Q: A lysine in a loop of human StAR-related lipid transfer protein 7 (STARD7) sits among aromatic and acidic side chains of an antibody Fv. How does the Fv meet this target?

The target sequence is: FQSSGVQHHPPEPKAQTEGNEDSEGKEQRWEMVMDKKHFKLWRRPITGTHLYQYRVFGTYTDVTPRQFFNVQLDTEYRKKWDALVIKLEVIERDVVSGSEVLHWVTHFPYPMYSRDYVYVRRYSVDQENNMMVLVSRAVEHPSVPESPEFVRVRSYESQMVIRPHKSFDENGFDYLLTYSDNPQTVFPRYCVSWMVSSGMPDFLEKLHMATLKAKN

The starting Fv is: VH: QVQLQESGPGLVKPSETLSLTCTVSGGSISRYYWTWIRQPPGKGLEWIGYIFQENYTRYNPSLKSRATISVDTSKNQFSLKLSSVTAADTAVYYCAREGYDHDFMYFDSWGQGTLVTVSS VL: AIQMTQSPSSLSASVGDRVTITCRASQDIYNWLSWYQQKPGKAPKLLIYMASSLQSGVPSRFAGRGSGTDFTLTISSLQPEDFATYYCLQDNIHPDTFGQGTKVEIK

This is the structural model for those sequences.
């Protein structure tokens, strides 16, 4: 009755009701820590650590899914808009699987040392299921041994699924990002708090602005 | 400077629909969160909801079944409809702009407010 | 919804006094809090955003502090134009919610 007739109803996220039940029937539940204009942010503890897995559900109506997808894949552009990046380069491409191995070196808030990541990523446009997918996972690679200059992150996973409201080439989409980073070292609590208060929101905003600028 | 001005009937009968329009001048409606906020006489402020980019809306859960916010870009206006009103809906209604682009997230421009009385 | 509780509900003060208003959130809102001033018959006016950042054109006698759940607005030397009602607003968790207000009166 009260509908304006404009496009409406973002997809219902399941993060608040999603639980991982262990063999004892105890669930690690998602806690919503932000519900902002463009995104919602949840976290849940990683068992045996003081760290969290994060989940973001976000919506943009002023850029296309393809623009958003491509900006994330463009490593040279990332170095231009993401001031925290020290190094980001493709180490290896596997033409058979379509996988890429990257080396990523990034600043962390003072007084933390810079971290480096070696990860494999894959990405695809799934026409049949009407989605775009980006996945990444930490790996070891002989060409990039650990260095005393940086703290190597050994446990890193990231998955993003992008679903258009209309098509991949028209404005409007939702995305679901799941991210975890477990270096198995003590991580100061102010850094965990900083991730929610500044780190994640600032990254998402800069990614959005970078996507807008790439659009024209 | 962006300016906002509310307009609409000052008196609405119970069970009817309250309808207000906010006219935006000195700027484009296209990029901000165009928001309605109300204040019952002698009481505090209550956030109602917003519209972004013509079609993305969010509402206070307490009002979501009754509230509709829409935009008319040709007139540079946005509107609130609140159905099935009661005396509890008597308030000064403000339209406001909340910045997101290069601005911090806060209400940087407000209309003057318009009193709507629900009375039989 | 997140509840925002202001203290005191009202206070009386003289020109030149130091005035402190508190705002407490029912859960962690980090620094996603702003302060507004409202005079009778007028729309609210932004003073402080992101808990402690002073809006352009707002006198430096206004200061915001806090993070997490406990926040304060301080007026270091109250001026005649500062007699008004003050509201905090959180925008970390939908829906946006205002505190109930603190009325600062002359006396």
């Amino acid at each position: 009755f009260q509908s304006s007739g404009v496009q409406h109803h973002p997809p219902e996220p399941k993060a608040q009701t999603e639980g991982n039940e262990d063999s004892e029937g105890k669930e690690q539940r998602w806690e919503m820590v932000m519900d902002k204009k463009h995104f919602k942010l949840w976290r849940r503890p990683i068992t045996g650590t003081h760290l969290y897995q994060y989940r973001v559900f976000g919506t943009y109506t002023d850029v296309t899914p393809r623009q958003f997808f491509n900006v994330q894949l463009d490593t040279e552009y990332r170095k231009k808009w993401d001031a925290l990046v020290i190094k980001l380069e493709v180490i290896e491409r596997d033409v058979v699987s379509g996988s890429e191995v990257l080396h990523w070196v990034t600043h962390f808030p003072y007084p933390m040392y810079s971290r480096d990541y070696v990860y494999v990523r894959r990405y695809s446009v799934d026409q049949e299921n009407n989605m775009m997918v980006l996945v990444s996972r930490a790996v070891e690679h002989p060409s990039v041994p650990e260095s005393p200059e940086f703290v190597r992150v050994r446990s890193y996973e990231s998955q993003m699924v992008i679903r258009p409201h209309k098509s991949f080439d028209e404005n409007g989409f939702d995305y679901l990002l799941t991210y975890s980073d477990n270096p198995q070292t003590v991580f100061p609590r102010y850094c965990v708090s900083w991730m929610v208060s500044s780190g994640m929101p600032d990254f998402l905003e800069k990614l959005h602005m970078a996507t807008l600028k790439a659009k024209n | 400077q962006v300016q906002l001005q509310e307009s609409g009937p000052g008196l609405v009968k119970p069970s009817e629909t309250l309808s207000l329009t906010c006219t935006v001048s000195g700027g484009s409606i296209s990029r901000y969160y165009w928001t309605w906020i109300r204040q019952p006489p002698g009481k505090g402020l209550e956030w109602i909801g917003y519209i972004f980019q013509e079609n993305y809306t969010r509402y206070n859960p307490s009002l979501k079944s009754r509230a509709t916010i829409s935009v008319d870009t040709s007139k540079n206006q946005f509107s609130l409809k609140l159905s099935s009103v009661t005396a509890a809906d008597t308030a000064v209604y403000y339209c406001a702009r909340e910045g997101y682009d290069h601005d911090f997230m806060y209400f940087d421009s407000w209309g003057q407010g318009t009193l709507v009385t629900v009375s039989s | 919804a997140i509840q925002m509780t202001q203290s005191p509900s009202s206070l009386s003060a003289s020109v030149g006094d130091r005035v402190t208003i508190t705002c407490r959130a029912s859960q962690d809102i980090y620094n996603w809090l702003s302060w507004y001033q409202q005079k009778p018959g007028k729309a609210p006016k932004l003073l402080i955003y992101m808990a402690s950042s002073l809006q352009s054109g707002v006198p430096s006698r206004f200061a915001g502090r806090g993070s997490g759940t406990d926040f304060t607005l301080t007026i270091s030397s109250l001026q005649p134009e500062d007699f008004a009602t003050y509201y905090c607003l959180q925008d970390n968790i939908h829906p946006d919610t205002f505190g109930q207000g603190t009325k600062v009166e002359i006396k």

A: That lysine is target Lys37. It lies against heavy Tyr33, Tyr50 and Met105 and forms salt bridges with heavy Glu98 and light Asp96. Beside it, target Lys36 pairs with light Asp91, and target Asp35 with heavy Arg58. All structures and binding effects here are computed, with no experimental measurement behind them. Numbering is sequential along each chain, not by an antibody scheme, and each trial starts from the parent, the best design so far.

Q: Is complex formation favoured or disfavoured by heavy F52S?

A: Disfavoured, in the prediction. Heavy Phe52, in CDR-H2, rests against target His38, whereas serine makes no lasting contact. Heavy Tyr33 also loses its hold on that histidine, and heavy Tyr56 its hydrogen bond to the target Lys37 backbone. New contacts nearby, including ones to target Thr59 and Thr61, do not compensate. The ring probably helps seat its neighbours.

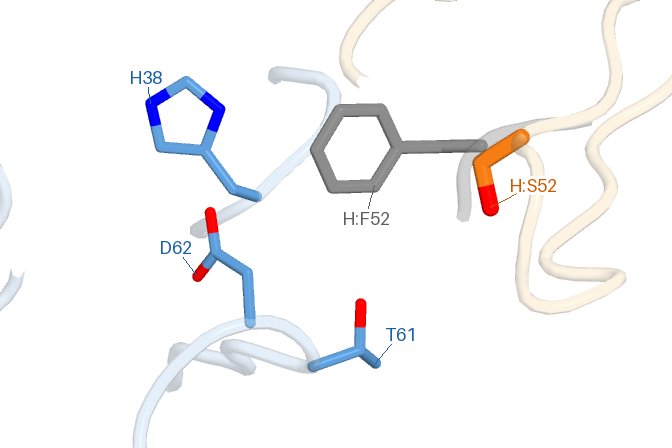
Heavy F52S, with the old side chain gray, the new one orange, and target His38, Thr61 and Asp62 blue. These views use one predicted model apiece and draw its polar contacts as dashes; the text counts only contacts that most of the models share.

Q: After the light N92Y mutation, does binding go down?

A: Yes, predicted binding falls sharply. Light Asn92, in CDR-L3, lies along a target strand, hydrogen bonding to the backbone of Val33, touching Met34 and pairing backbone to backbone with Asp35. With tyrosine, the Fv cannot be placed reliably. A bulky ring may be incompatible with such a close approach to the strand.

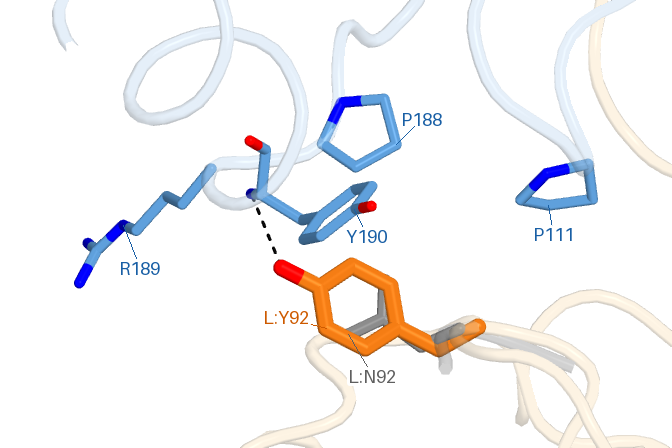
Light N92Y, with the parent overlaid on the new pose, near target Pro111, Pro188, Arg189 and Tyr190.

Q: Is binding lower or higher after heavy F52Y?

A: Slightly higher, as modelled, and this variant becomes the parent. Where phenylalanine touches target His38, tyrosine contacts target Asp62 and hydrogen bonds to it. Taken with the serine result, this suggests that the position suits an aromatic ring, with a small bonus for a hydroxyl that reaches the aspartate.

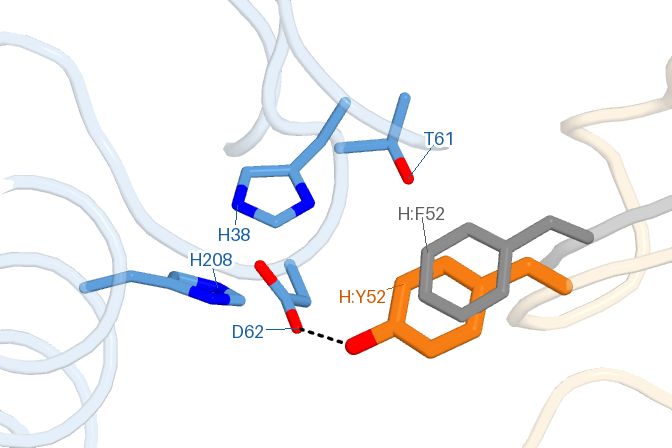
Heavy F52Y with target His38, Thr61, Asp62 and His208.

Q: Consider heavy Y50A. Does it raise, lower or preserve binding?

A: It lowers predicted binding greatly. In the parent, heavy Tyr50 of CDR-H2 lies against target Lys37 and hydrogen bonds to its backbone. Alanine has neither ring nor hydroxyl, and no dependable pose emerges. The mutation removes both features at once, so their shares cannot be separated.

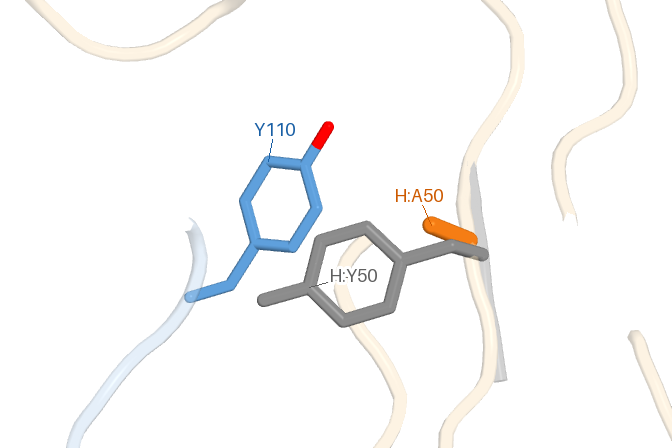
Heavy Y50A, with the parent overlaid on the new pose, near target Tyr110.

Q: True or false: light D96A makes the Fv a weaker binder.

A: True, it is predicted to be much weaker. Light Asp96, in CDR-L3, forms a salt bridge with target Lys37. Alanine keeps no regular contact, and the Fv adopts another pose. A lysine enclosed by an interface gives up water, so it plausibly needs negative charge close by.

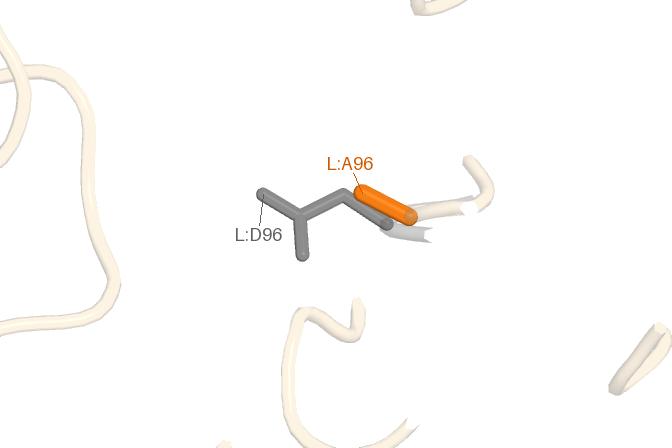
Light D96A, with the parent overlaid on the new pose and no target residue close enough to draw.

Q: How does light Y30I stack up against the parent?

A: Behind it on computed binding. Light Tyr30, in CDR-L1, covers target Val33, Val196 and Ser197. Isoleucine keeps the latter pair but trades Val33 for Met34, while light Trp32 slips off target Pro201 and other packing is lost. A branched side chain may fill this largely nonpolar patch less well than a flat ring.

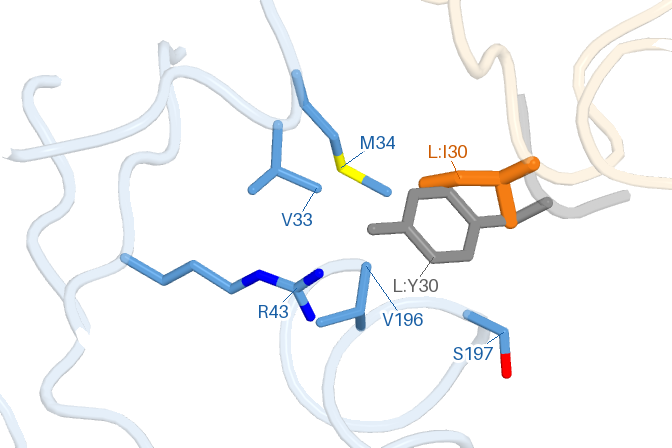
Light Y30I with target Val33, Met34, Arg43, Val196 and Ser197.

Q: Does heavy E98L favour or disfavour the complex?

A: It strongly disfavours it, according to the prediction. Heavy Glu98, in CDR-H3, both touches target Lys37 and pairs with its charge. Leucine is of similar size but uncharged, and the variant has no trustworthy pose. The lost negative charge is the likely cause.

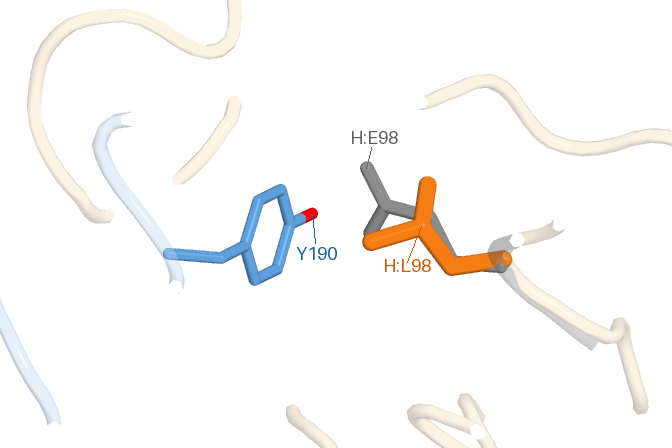
Heavy E98L, with the parent overlaid on the new pose, near target Tyr190.

Q: Does binding drop after light D91Y?

A: No, predicted binding stays about level, and the parent is retained. Light Asp91, in CDR-L3, holds target Lys36 through a salt bridge and a backbone hydrogen bond. The variant sits differently, with the tyrosine only grazing target Tyr110. These contacts do not explain the level result, nor do they show that tyrosine fits the original site.

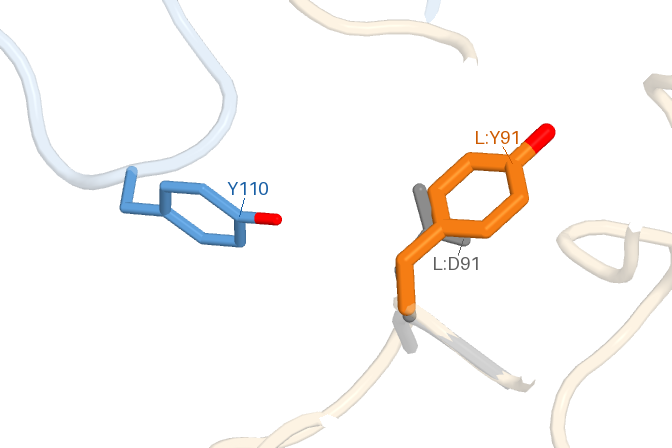
Light D91Y, with the parent overlaid on the new pose, near target Tyr110.

Q: Is binding lower or higher with heavy D101F and light Y30F together?

A: Higher in the prediction, and both mutations pass into the new parent. Heavy Asp101, in CDR-H3, has no consistent partner, whereas phenylalanine lies against Glu205 and Met209 on a target helix. That adds nonpolar packing and removes an acid from near a glutamate. Light Phe30 keeps the tyrosine's contacts with target Val33, Val196 and Ser197 and adds Met34. Either mutation could help, but neither is tested alone.

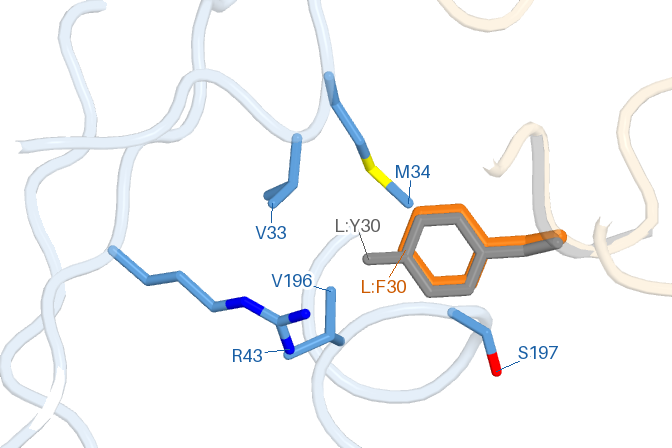
Light Y30F with target Val33, Met34, Arg43, Val196 and Ser197.

Q: Take heavy E98V. Does it raise, lower or preserve binding?

A: It lowers modelled binding by a wide margin. Valine loses the glutamate's packing and salt bridge with target Lys37. CDR-H2 contacts shift too: heavy Tyr52 moves from target His38 to Thr61, and heavy Tyr56 releases the target Lys37 backbone. Leucine and valine differ in shape yet both fare badly, which again points to charge.

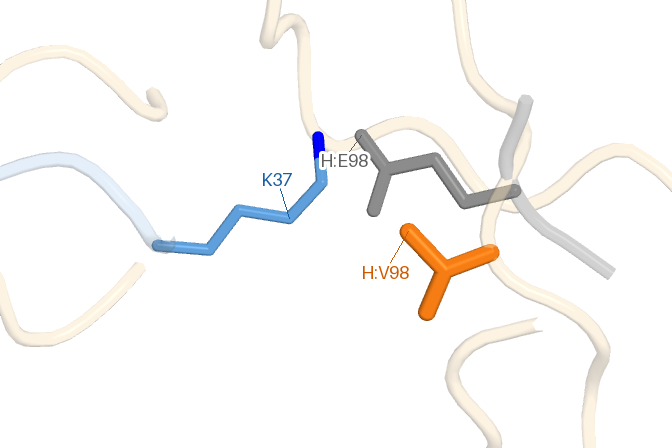
Heavy E98V with target Lys37.

Q: True or false: light W32D weakens binding.

A: False; predicted binding barely shifts, and the parent stays. Light Trp32, in CDR-L1, leans on target Lys36 and Pro201, while aspartate forms a salt bridge with that lysine. The charge pair may roughly repay the lost packing, although other contacts also change, with heavy Asp103 coming close to the like-charged target Asp202.

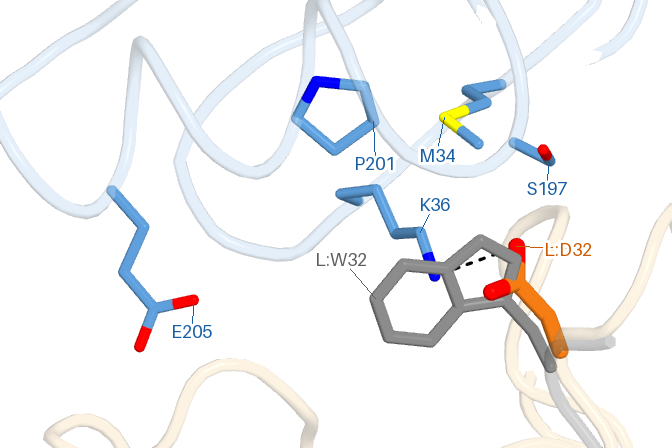
Light W32D with target Met34, Lys36, Ser197, Pro201 and Glu205.

Q: How does light M50Q compare with the parent?

A: Roughly level in the prediction, so it is not carried forward. Neither methionine nor glutamine at this CDR-L2 position engages the target steadily. Elsewhere, gains and losses seem to cancel, as when heavy Phe101 picks up target His208 and heavy Tyr100 lets it go.

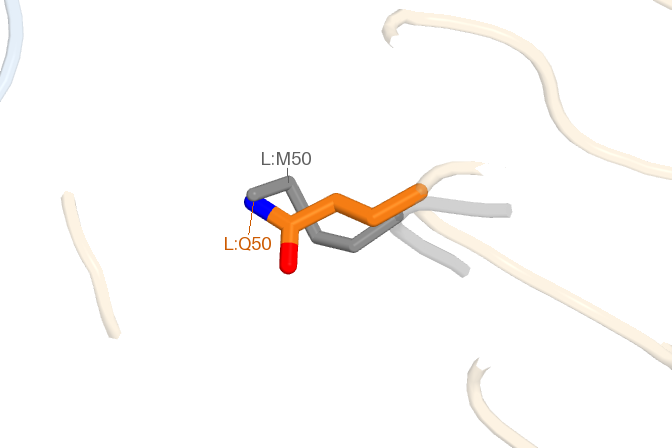
Light M50Q, with no target residue close enough to draw.

Q: Is complex formation favoured or disfavoured by light M50K?

A: Favoured, as computed, and this variant becomes the parent. Lysine hydrogen bonds to the backbone of target Ser197, where methionine has no partner. Heavy Tyr100 gains contact with target His38, though light Phe30 gives up target Met34 and Ser197. Since glutamine makes no such bond, lysine's longer reach and charged tip probably matter.

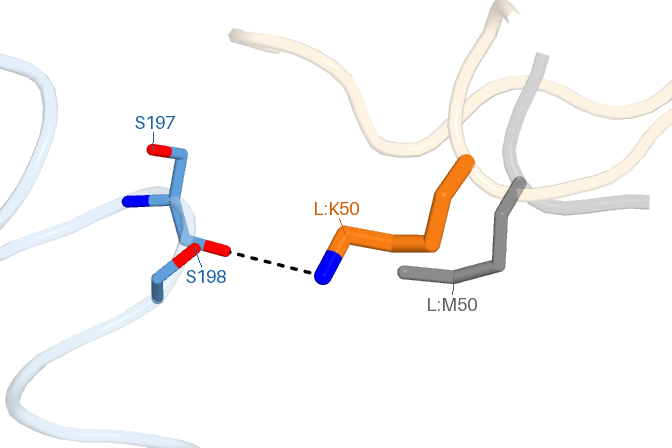
Light M50K with target Ser197 and Ser198.

Q: After light F30D, does binding go down?

A: Yes, it is predicted to fall steeply. In this parent, light Phe30 sits against target Val33, Ser193 and Val196, and with aspartate the placement of the Fv becomes uncertain. Burying a short, charged side chain against valines is probably costly. Isoleucine's milder loss fits a patch that prefers nonpolar groups, especially rings.

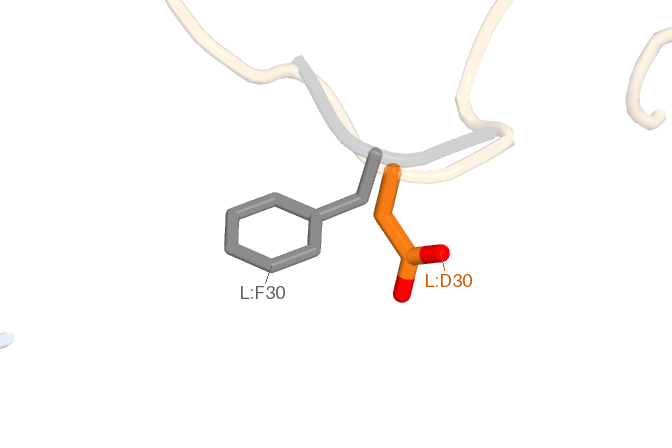
Light F30D, with the parent overlaid on the new pose and no target residue close enough to draw.

Q: Which variant ranks highest overall?

A: The one carrying heavy F52Y and D101F with light Y30F and M50K. Its predicted binding is far better than that of the starting Fv, and its interface is modelled with confidence.

Its sequence is: VH: QVQLQESGPGLVKPSETLSLTCTVSGGSISRYYWTWIRQPPGKGLEWIGYIYQENYTRYNPSLKSRATISVDTSKNQFSLKLSSVTAADTAVYYCAREGYFHDFMYFDSWGQGTLVTVSS VL: AIQMTQSPSSLSASVGDRVTITCRASQDIFNWLSWYQQKPGKAPKLLIYKASSLQSGVPSRFAGRGSGTDFTLTISSLQPEDFATYYCLQDNIHPDTFGQGTKVEIK

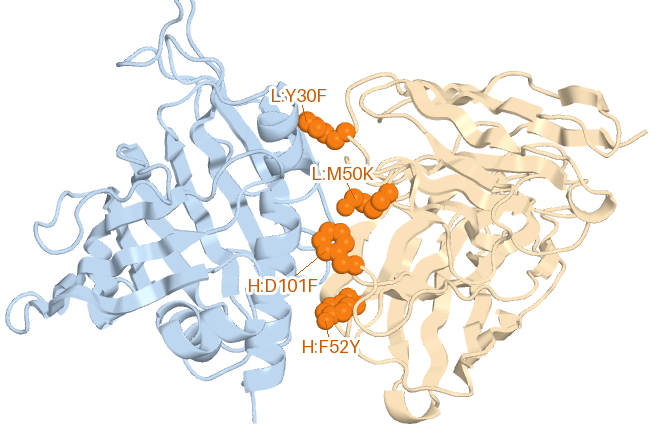
The whole final complex, with the target pale blue, the Fv pale orange and the side chains that differ from the start as orange spheres.

Q: What does this target want from a binder?

A: The predictions favour acids and aromatic rings around the target loop from Lys36 to His38. Target Lys37 is best served by heavy Glu98 and Tyr50 together with light Asp96, although that aspartate's salt bridge is not among the top variant's modelled contacts. Heavy position 52 suits a ring, with tyrosine slightly ahead, and compact, polar light Asn92 suits the adjoining target strand.

Toward the target helices, the predictions favour lysine at light 50, reaching the backbone of target Ser197, and phenylalanines at light 30 and heavy 101, which are supported only as a pair. The partners of target Lys36 look more flexible: light 32 accepts tryptophan or aspartate, while tyrosine at light 91 holds level only in a different pose.

They disfavour removing the acids around target Lys37, shrinking the rings at heavy 50 and 52, putting a bulky ring at light 92, and replacing the ring at light 30 with a branched or, above all, an acidic side chain.